# Substitutions in a minibinder against acyl carrier protein

The target is acyl carrier protein from Bacillaceae.

Target sequence: MTNSQKIKEVLVQLKTEVQTIDSDASWGKAIEKHDLILIGENFNKIDSIEFCHSLKEIHNIDISYGDLLQIIPTLCDSLNMKNEPAFFGEDTSKLAGYYIELF

Starting binder sequence: MSDKEELLENLRKKFKRIIEELDKADDIEEAYAIIRSFFYIARELAPYKEDFKDIVKEKFKDLEEVAKKKGYIFIVKELNN

The two are predicted to dock like this:
């Protein structure tokens, strides 16, 4: 199985589990399980550098940050997930990351 | 330990880990992404509950210390505004 397919499956898992968050307790458990801070009113927003950490440390998917950034738009499109690019300062030619909305 | 106290402790651990990753970062692009992530998360948490404001304020001081040590304080100043 490719890293791209493995990461796609992690995004689907996160989407499903995050939708069950209904309390401070369930929110905290999800954060601890994935070592990933889940933010937004619906706890559905993550950022790519924290996601990369979670992939490596929790899901044992060894991917460089640069490689992850290359595949996020395609993965999000295939899952109908919104993403927003983040740039280094004012230089929109240099991508720093993505913010991902799991739903 | 109450559910709230456990959540606050988990958040402190996550911020601590983010700051540790900044300390380990080997290049400016990684450091920039980490510091940007800190501010993104902090801005979404701080209005939510008063206790989150205290955690963010505490961890921002820690972030500044590490950024200053590594020569990245200019990134903190840029993104804090």
């Amino acid at each position: 199985m490719t890293n791209s397919q493995k990461i796609k499956e992690v995004l689907v898992q996160l989407k499903t589990e995050v939708q069950t968050i209904d309390s401070d307790a369930s929110w905290g458990k999800a954060i601890e399980k994935h070592d990933l801070i889940l933010i937004g009113e619906n706890f559905n927003k993550i950022d790519s550098i924290e996601f990369c950490h979670s992939l490596k440390e929790i899901h044992n998917i060894d991917i460089s940050y640069g490689d992850l950034l290359q595949i996020i738009p395609t993965l999000c499109d295939s899952l109908n997930m919104k993403n927003e690019p983040a740039f280094f300062g004012e230089d929109t030619s240099k991508l720093a990351g993505y913010y991902i909305e799991l739903f | 330990m109450s559910d709230k106290e456990e959540l606050l402790e988990n958040l402190r651990k996550k911020f601590k880990r983010i700051i540790e990753e900044l300390d380990k970062a080997d290049d400016i692009e990684e450091a920039y992404a980490i510091i940007r992530s800190f501010f993104y998360i902090a801005r979404e948490l701080a209005p939510y509950k008063e206790d989150f404001k205290d955690i963010v304020k505490e961890k921002f001081k820690d972030l500044e210390e590490v950024a200053k040590k590594k020569g990245y304080i200019f990134i903190v100043k840029e993104l804090n505004n």

All structures and binding effects described here are computed, not observed experimentally.

## Binder helix 1

Design 1 combines Leu7→Arg and Glu21→Lys, and predicted affinity stays about level with the starting binder, which remains the incumbent. Like leucine, Arg7 lies against target Asp24 and Trp27, and it adds a salt bridge to Asp24. Lys21 sits closer against target His53 than the glutamate does and pairs with target Glu57. These exposed charge pairs may gain little over contact with water.

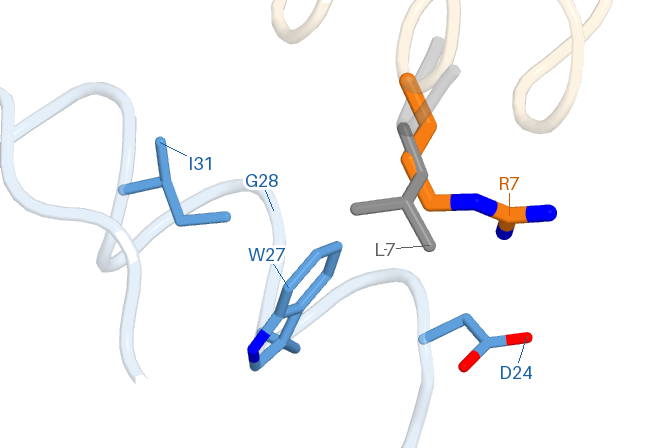
Leu7→Arg beside target Asp24, Trp27, Gly28 and Ile31, with the old side chain gray, the new one orange and target residues blue. Throughout, dashed lines are the polar contacts of just the one model drawn; a bond that most other predictions lack is treated as absent in the text.

With Asn10→Gly in place, design 2 is expected to bind about as well as the incumbent, which stays. Asn10 hydrogen-bonds to the backbone of target Gly28, whereas glycine makes no stable contact. That bond appears to be dispensable.

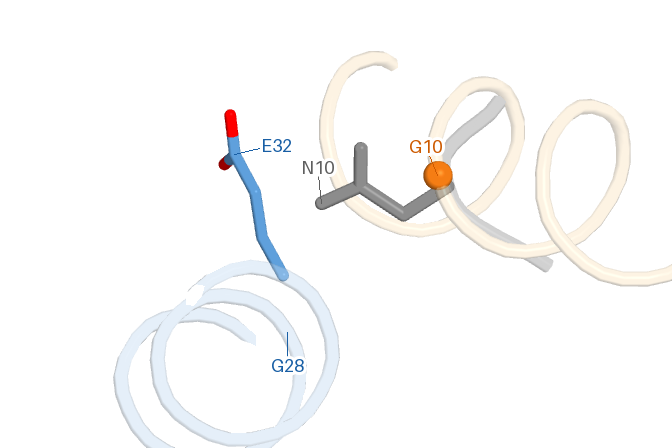
Asn10→Gly near target Gly28 and Glu32.

Swapped into the incumbent, Lys14→Arg greatly boosts predicted binding, and design 3 takes over. Both side chains rest on target Ile31, Asp35 and Ile37 and form a salt bridge with Asp35. Nearby, binder Arg17 gains a hydrogen bond to the Asp35 backbone, and binder Glu6 no longer sits close to the like-charged target Glu32. Arginine's broad, flat guanidinium group may suit this mixed acidic and hydrophobic patch better than lysine's amine.

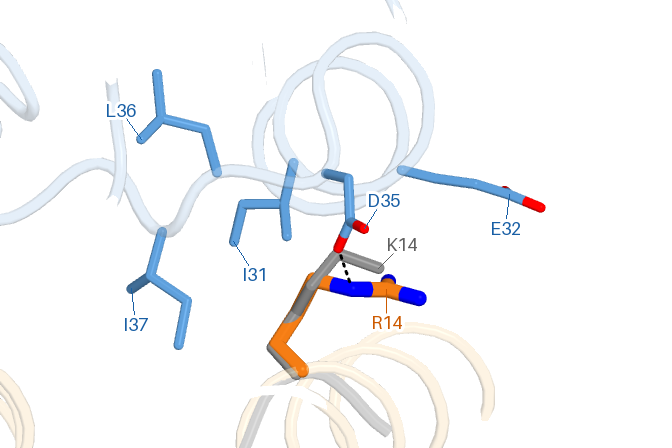
Lys14→Arg with target Ile31, Glu32, Asp35, Leu36 and Ile37.

## Binder helix 2 and the target strand at Phe87

In design 4, Arg36→Phe severely impairs predicted binding. Arg36 lies against target Ala86 and hydrogen-bonds to the backbone of Phe87. The phenyl ring contacts target Ala86 and Tyr99 but cannot form that bond, and binder Arg17 also loses its polar links to target Asp35. Hydrophobic contact seems a poor replacement for a donor here.

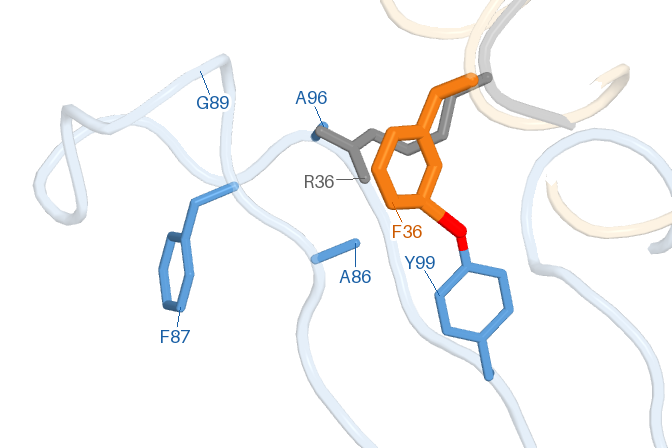
Arg36→Phe among target Ala86, Phe87, Gly89, Ala96 and Tyr99.

Design 5 pairs Arg36→Val with Lys70→Arg, and computed affinity falls below the incumbent's. The short valine only grazes target Ala86, Phe87, Ala96 and Tyr99, and the backbone hydrogen bond is again missing. Position 70, in helix 3, has no stable target contact with either residue. Valine is the likelier cause, although the pair is not separated.

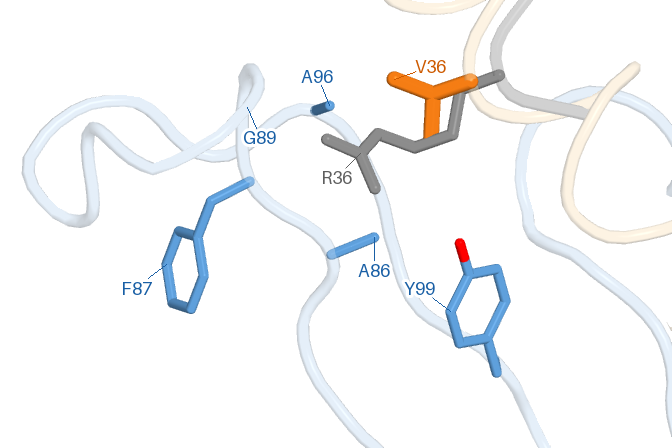
Arg36→Val among target Ala86, Phe87, Gly89, Ala96 and Tyr99.

## The surface around target Ile49 and Glu50

With Ile18→Arg in helix 1, design 6 is predicted to bind less well. Ile18 rests against target Glu50. Arginine keeps that contact, reaches His53, forms salt bridges with Asp35 and Glu50, and hydrogen-bonds to the Asp35 backbone. However, binder Arg17 loses both its bond to that backbone and its salt bridge to Glu50. The adjacent arginines probably compete for partners, and isoleucine's compact hydrophobic shape may also be missed.

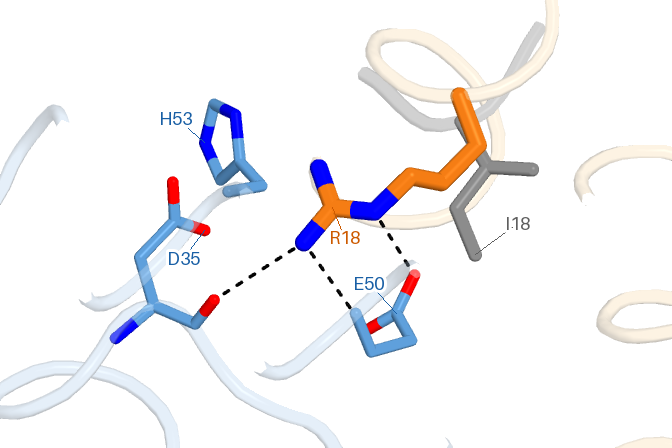
Ile18→Arg with target Asp35, Glu50 and His53.

Introducing Ala33→Leu into helix 2 sharply weakens the modelled binding of design 7. Alanine contacts target Ile49, and leucine extends this to Tyr65, Phe88 and Ala96. Meanwhile, binder Arg36 loses contact with target Ala86, and binder Ile41 with target Ile39. The larger side chain may wedge the helix away from its close fit.

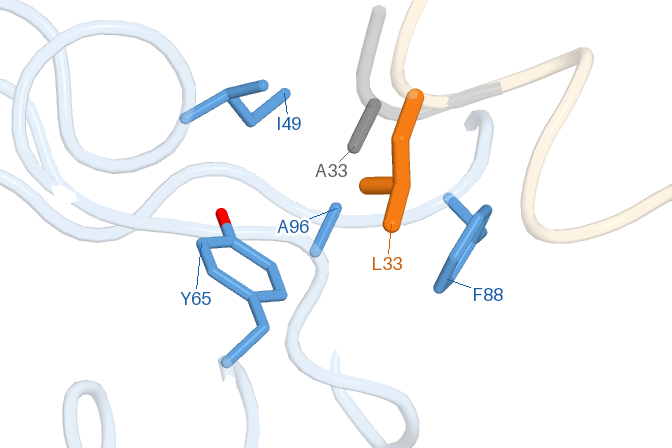
Ala33→Leu with target Ile49, Tyr65, Phe88 and Ala96.

Design 8 carries Ile18→Leu and Ala42→Ser, and its predicted affinity is far below the incumbent's. Leu18 merely brushes target Ile49 and Glu50, whereas isoleucine sits firmly against Glu50. Position 42 makes no stable target contact as either residue, though serine could destabilize helix 2. Either substitution, or both, may be responsible.

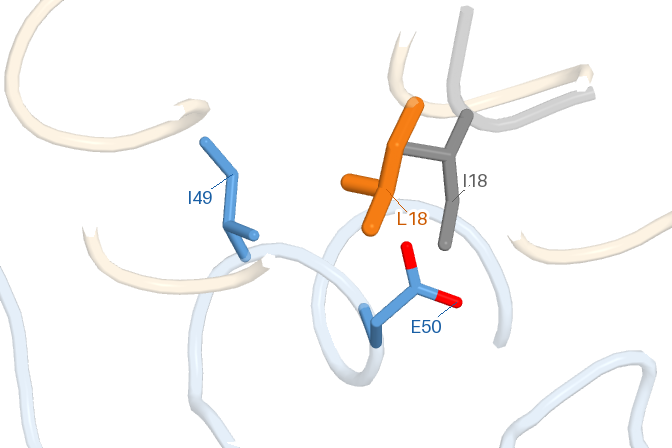
Ile18→Leu beside target Ile49 and Glu50.

For design 9, Ser37→Phe lowers expected affinity substantially. In the incumbent, Ser37 has only marginal contact with target Asp47, Ile49 and Glu50. The ring presses against Asp47, Ile49, Gly97 and Tyr99, while neighboring binder Arg36 loses contact with target Ala86. The site probably lacks room for an aromatic group.

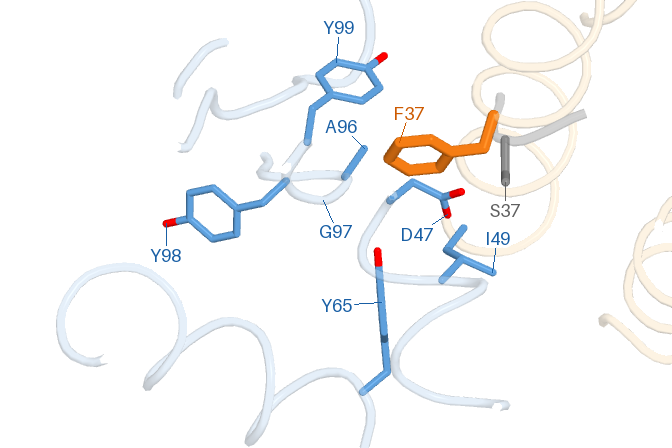
Ser37→Phe with target Asp47, Ile49, Tyr65, Ala96, Gly97, Tyr98 and Tyr99.

Swapped in at the same position, Ser37→Ala improves predicted binding, making design 10 the incumbent. The methyl group settles against target Asp47, which serine hardly reaches, and other contacts are unchanged. Alanine plausibly fits the tight space without burying an unpaired hydroxyl, and it also favors helix formation.

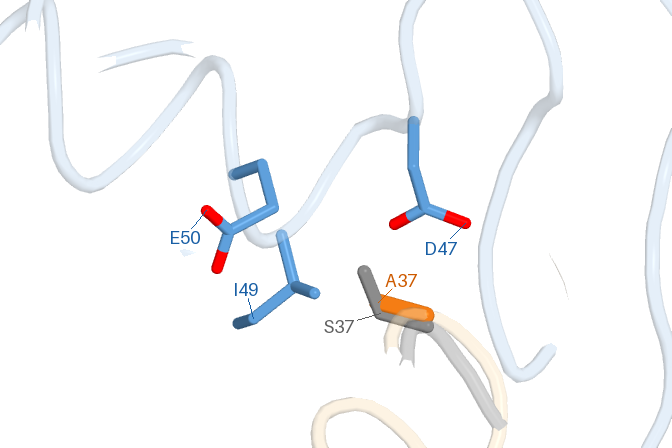
Ser37→Ala beside target Asp47, Ile49 and Glu50.

In design 11, Ile18→Phe reduces computed binding. Both residues contact target Glu50, but helix 2 contacts change: binder Ala33 leaves target Tyr65, Ala37 trades target Asp47 for Ile49, and Arg36 loses a hydrogen bond that it makes to target Tyr99 in the incumbent. Because arginine and the leucine-containing design also fare worse, isoleucine's particular shape may help seat the helices.

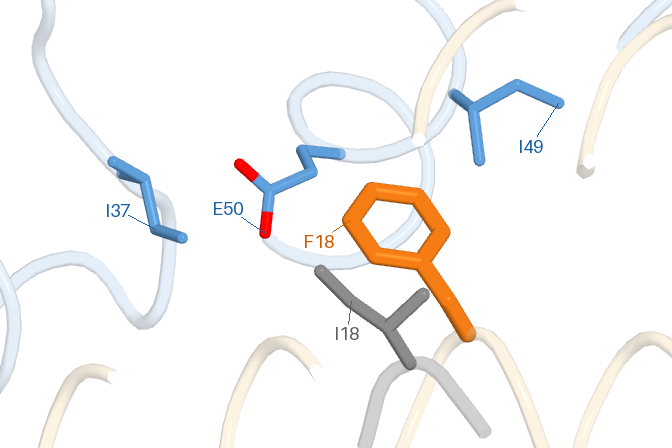
Ile18→Phe with target Ile37, Ile49 and Glu50.

## Polar anchors and neighboring positions

Design 12 introduces Arg36→Asn, and predicted affinity drops steeply relative to the incumbent. Asparagine preserves the hydrogen bond to target Tyr99 but loses the contact with Ala86 and the bond to the Phe87 backbone. All the replacements tried here lack that backbone bond, suggesting that the position needs length as well as a donor.

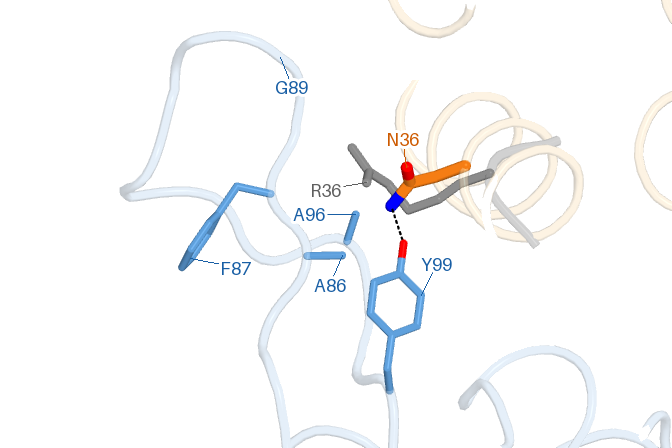
Arg36→Asn among target Ala86, Phe87, Gly89, Ala96 and Tyr99.

With Arg17→Thr, design 13 is expected to bind more weakly. Arg17 forms salt bridges with target Asp35 and Glu50 and hydrogen bonds with His53 and the Asp35 backbone. Threonine, short and neutral, only skims Asp35 and His53. Binder Arg14 takes over the links to Glu50 and the Asp35 backbone but leaves target Ile31, so the compensation appears incomplete.

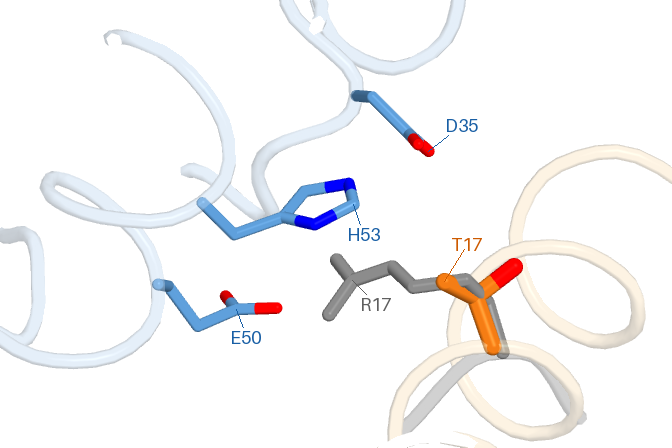
Arg17→Thr with target Asp35, Glu50 and His53.

Placed in helix 2 of the incumbent, Ile34→Phe strongly impairs predicted binding in design 14. The ring makes fuller contact with target Ile49 than isoleucine does, but binder Ala33 loses target Tyr65 and Ala37 loses target Asp47. As at positions 33 and 37, added bulk seems to disturb the close approach of the helix.

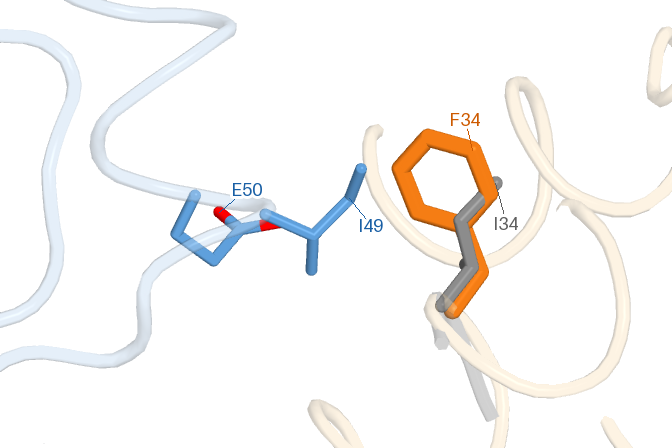
Ile34→Phe beside target Ile49 and Glu50.

## The interface periphery

Introduced together, Lys4→Met and Phe74→Glu improve predicted binding, and design 15 becomes the incumbent. Position 4, in helix 1, makes only glancing contact with target Asp24 before and after. Position 74, in helix 4, has no stable target contact in either form. The contacts do not explain the gain, and neither substitution can be credited alone.

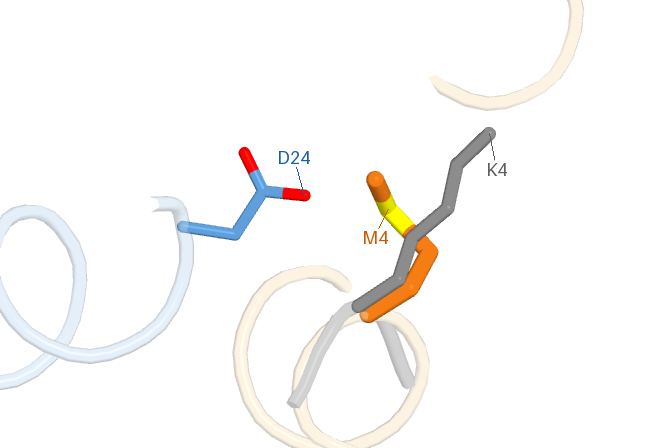
Lys4→Met near target Asp24.

Design 16 adds Glu44→Asp in helix 2, and computed affinity rises above the incumbent's, so the substitution is kept. Both residues lie against target Ile39, but aspartate also hydrogen-bonds to the backbone of Gly40. The shorter side chain probably places its carboxylate better for this target loop. Elsewhere, binder Asn10 gains contact with target Ile31, while binder Ile41 loses target Ile39.

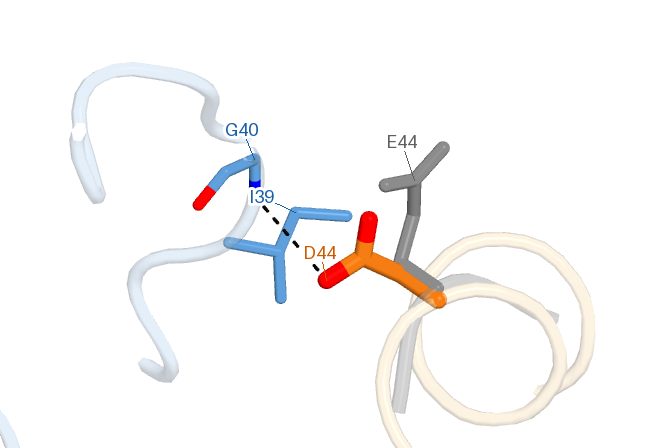
Glu44→Asp beside target Ile39 and Gly40.

## The complete interface

Design 16 is the best overall, carrying Lys4→Met, Lys14→Arg, Ser37→Ala, Glu44→Asp and Phe74→Glu. It is predicted to bind far better than the starting binder, and its interface is modelled with confidence.

Final binder sequence: MSDMEELLENLRKRFKRIIEELDKADDIEEAYAIIRAFFYIARDLAPYKEDFKDIVKEKFKDLEEVAKKKGYIEIVKELNN

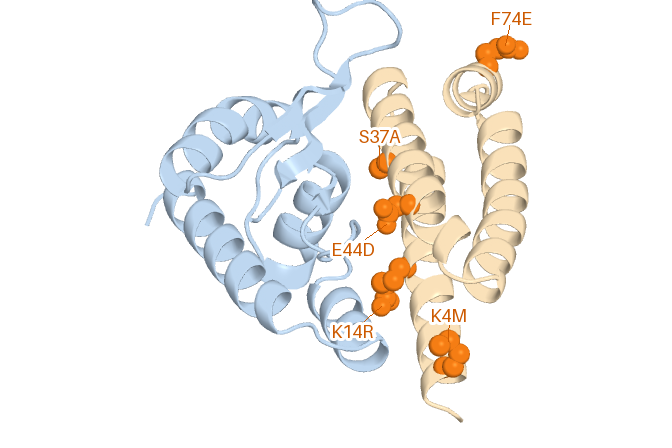
The whole final complex, with the target pale blue, the binder pale orange and side chains that differ from the start shown as orange spheres.

The predictions favor long, positively charged donors at three binder positions. Arg14 and Arg17 engage target Asp35, with Arg17 also reaching Glu50 and His53, while Arg36 bonds to the target's Phe87 backbone and Tyr99. They also favor isoleucine at binder position 18, against target Glu50, and aspartate at 44, against the Gly40 backbone. Where helix 2 crosses target Asp47 and Ile49, alanine is preferred at 33 and 37, and isoleucine over phenylalanine at 34.

Further modelled contacts come from binder Leu7, Leu45 and Phe52 around target Trp27, binder Leu11, Phe15 and Ile41 on target Ile37, binder Tyr32 on target Phe88, and binder Tyr40 on target Ile39, Asp47 and Tyr99. Of these, only position 7 is varied, and it appears tolerant, as do positions 10 and 21.

The predictions argue against added bulk at binder positions 18, 33, 34 and 37, against shortening Arg17, and against short or nonpolar replacements for Arg36. On this target, a larger side chain that gains contacts often does so at its neighbors' expense, and the models favor preserving the close fit of the helices.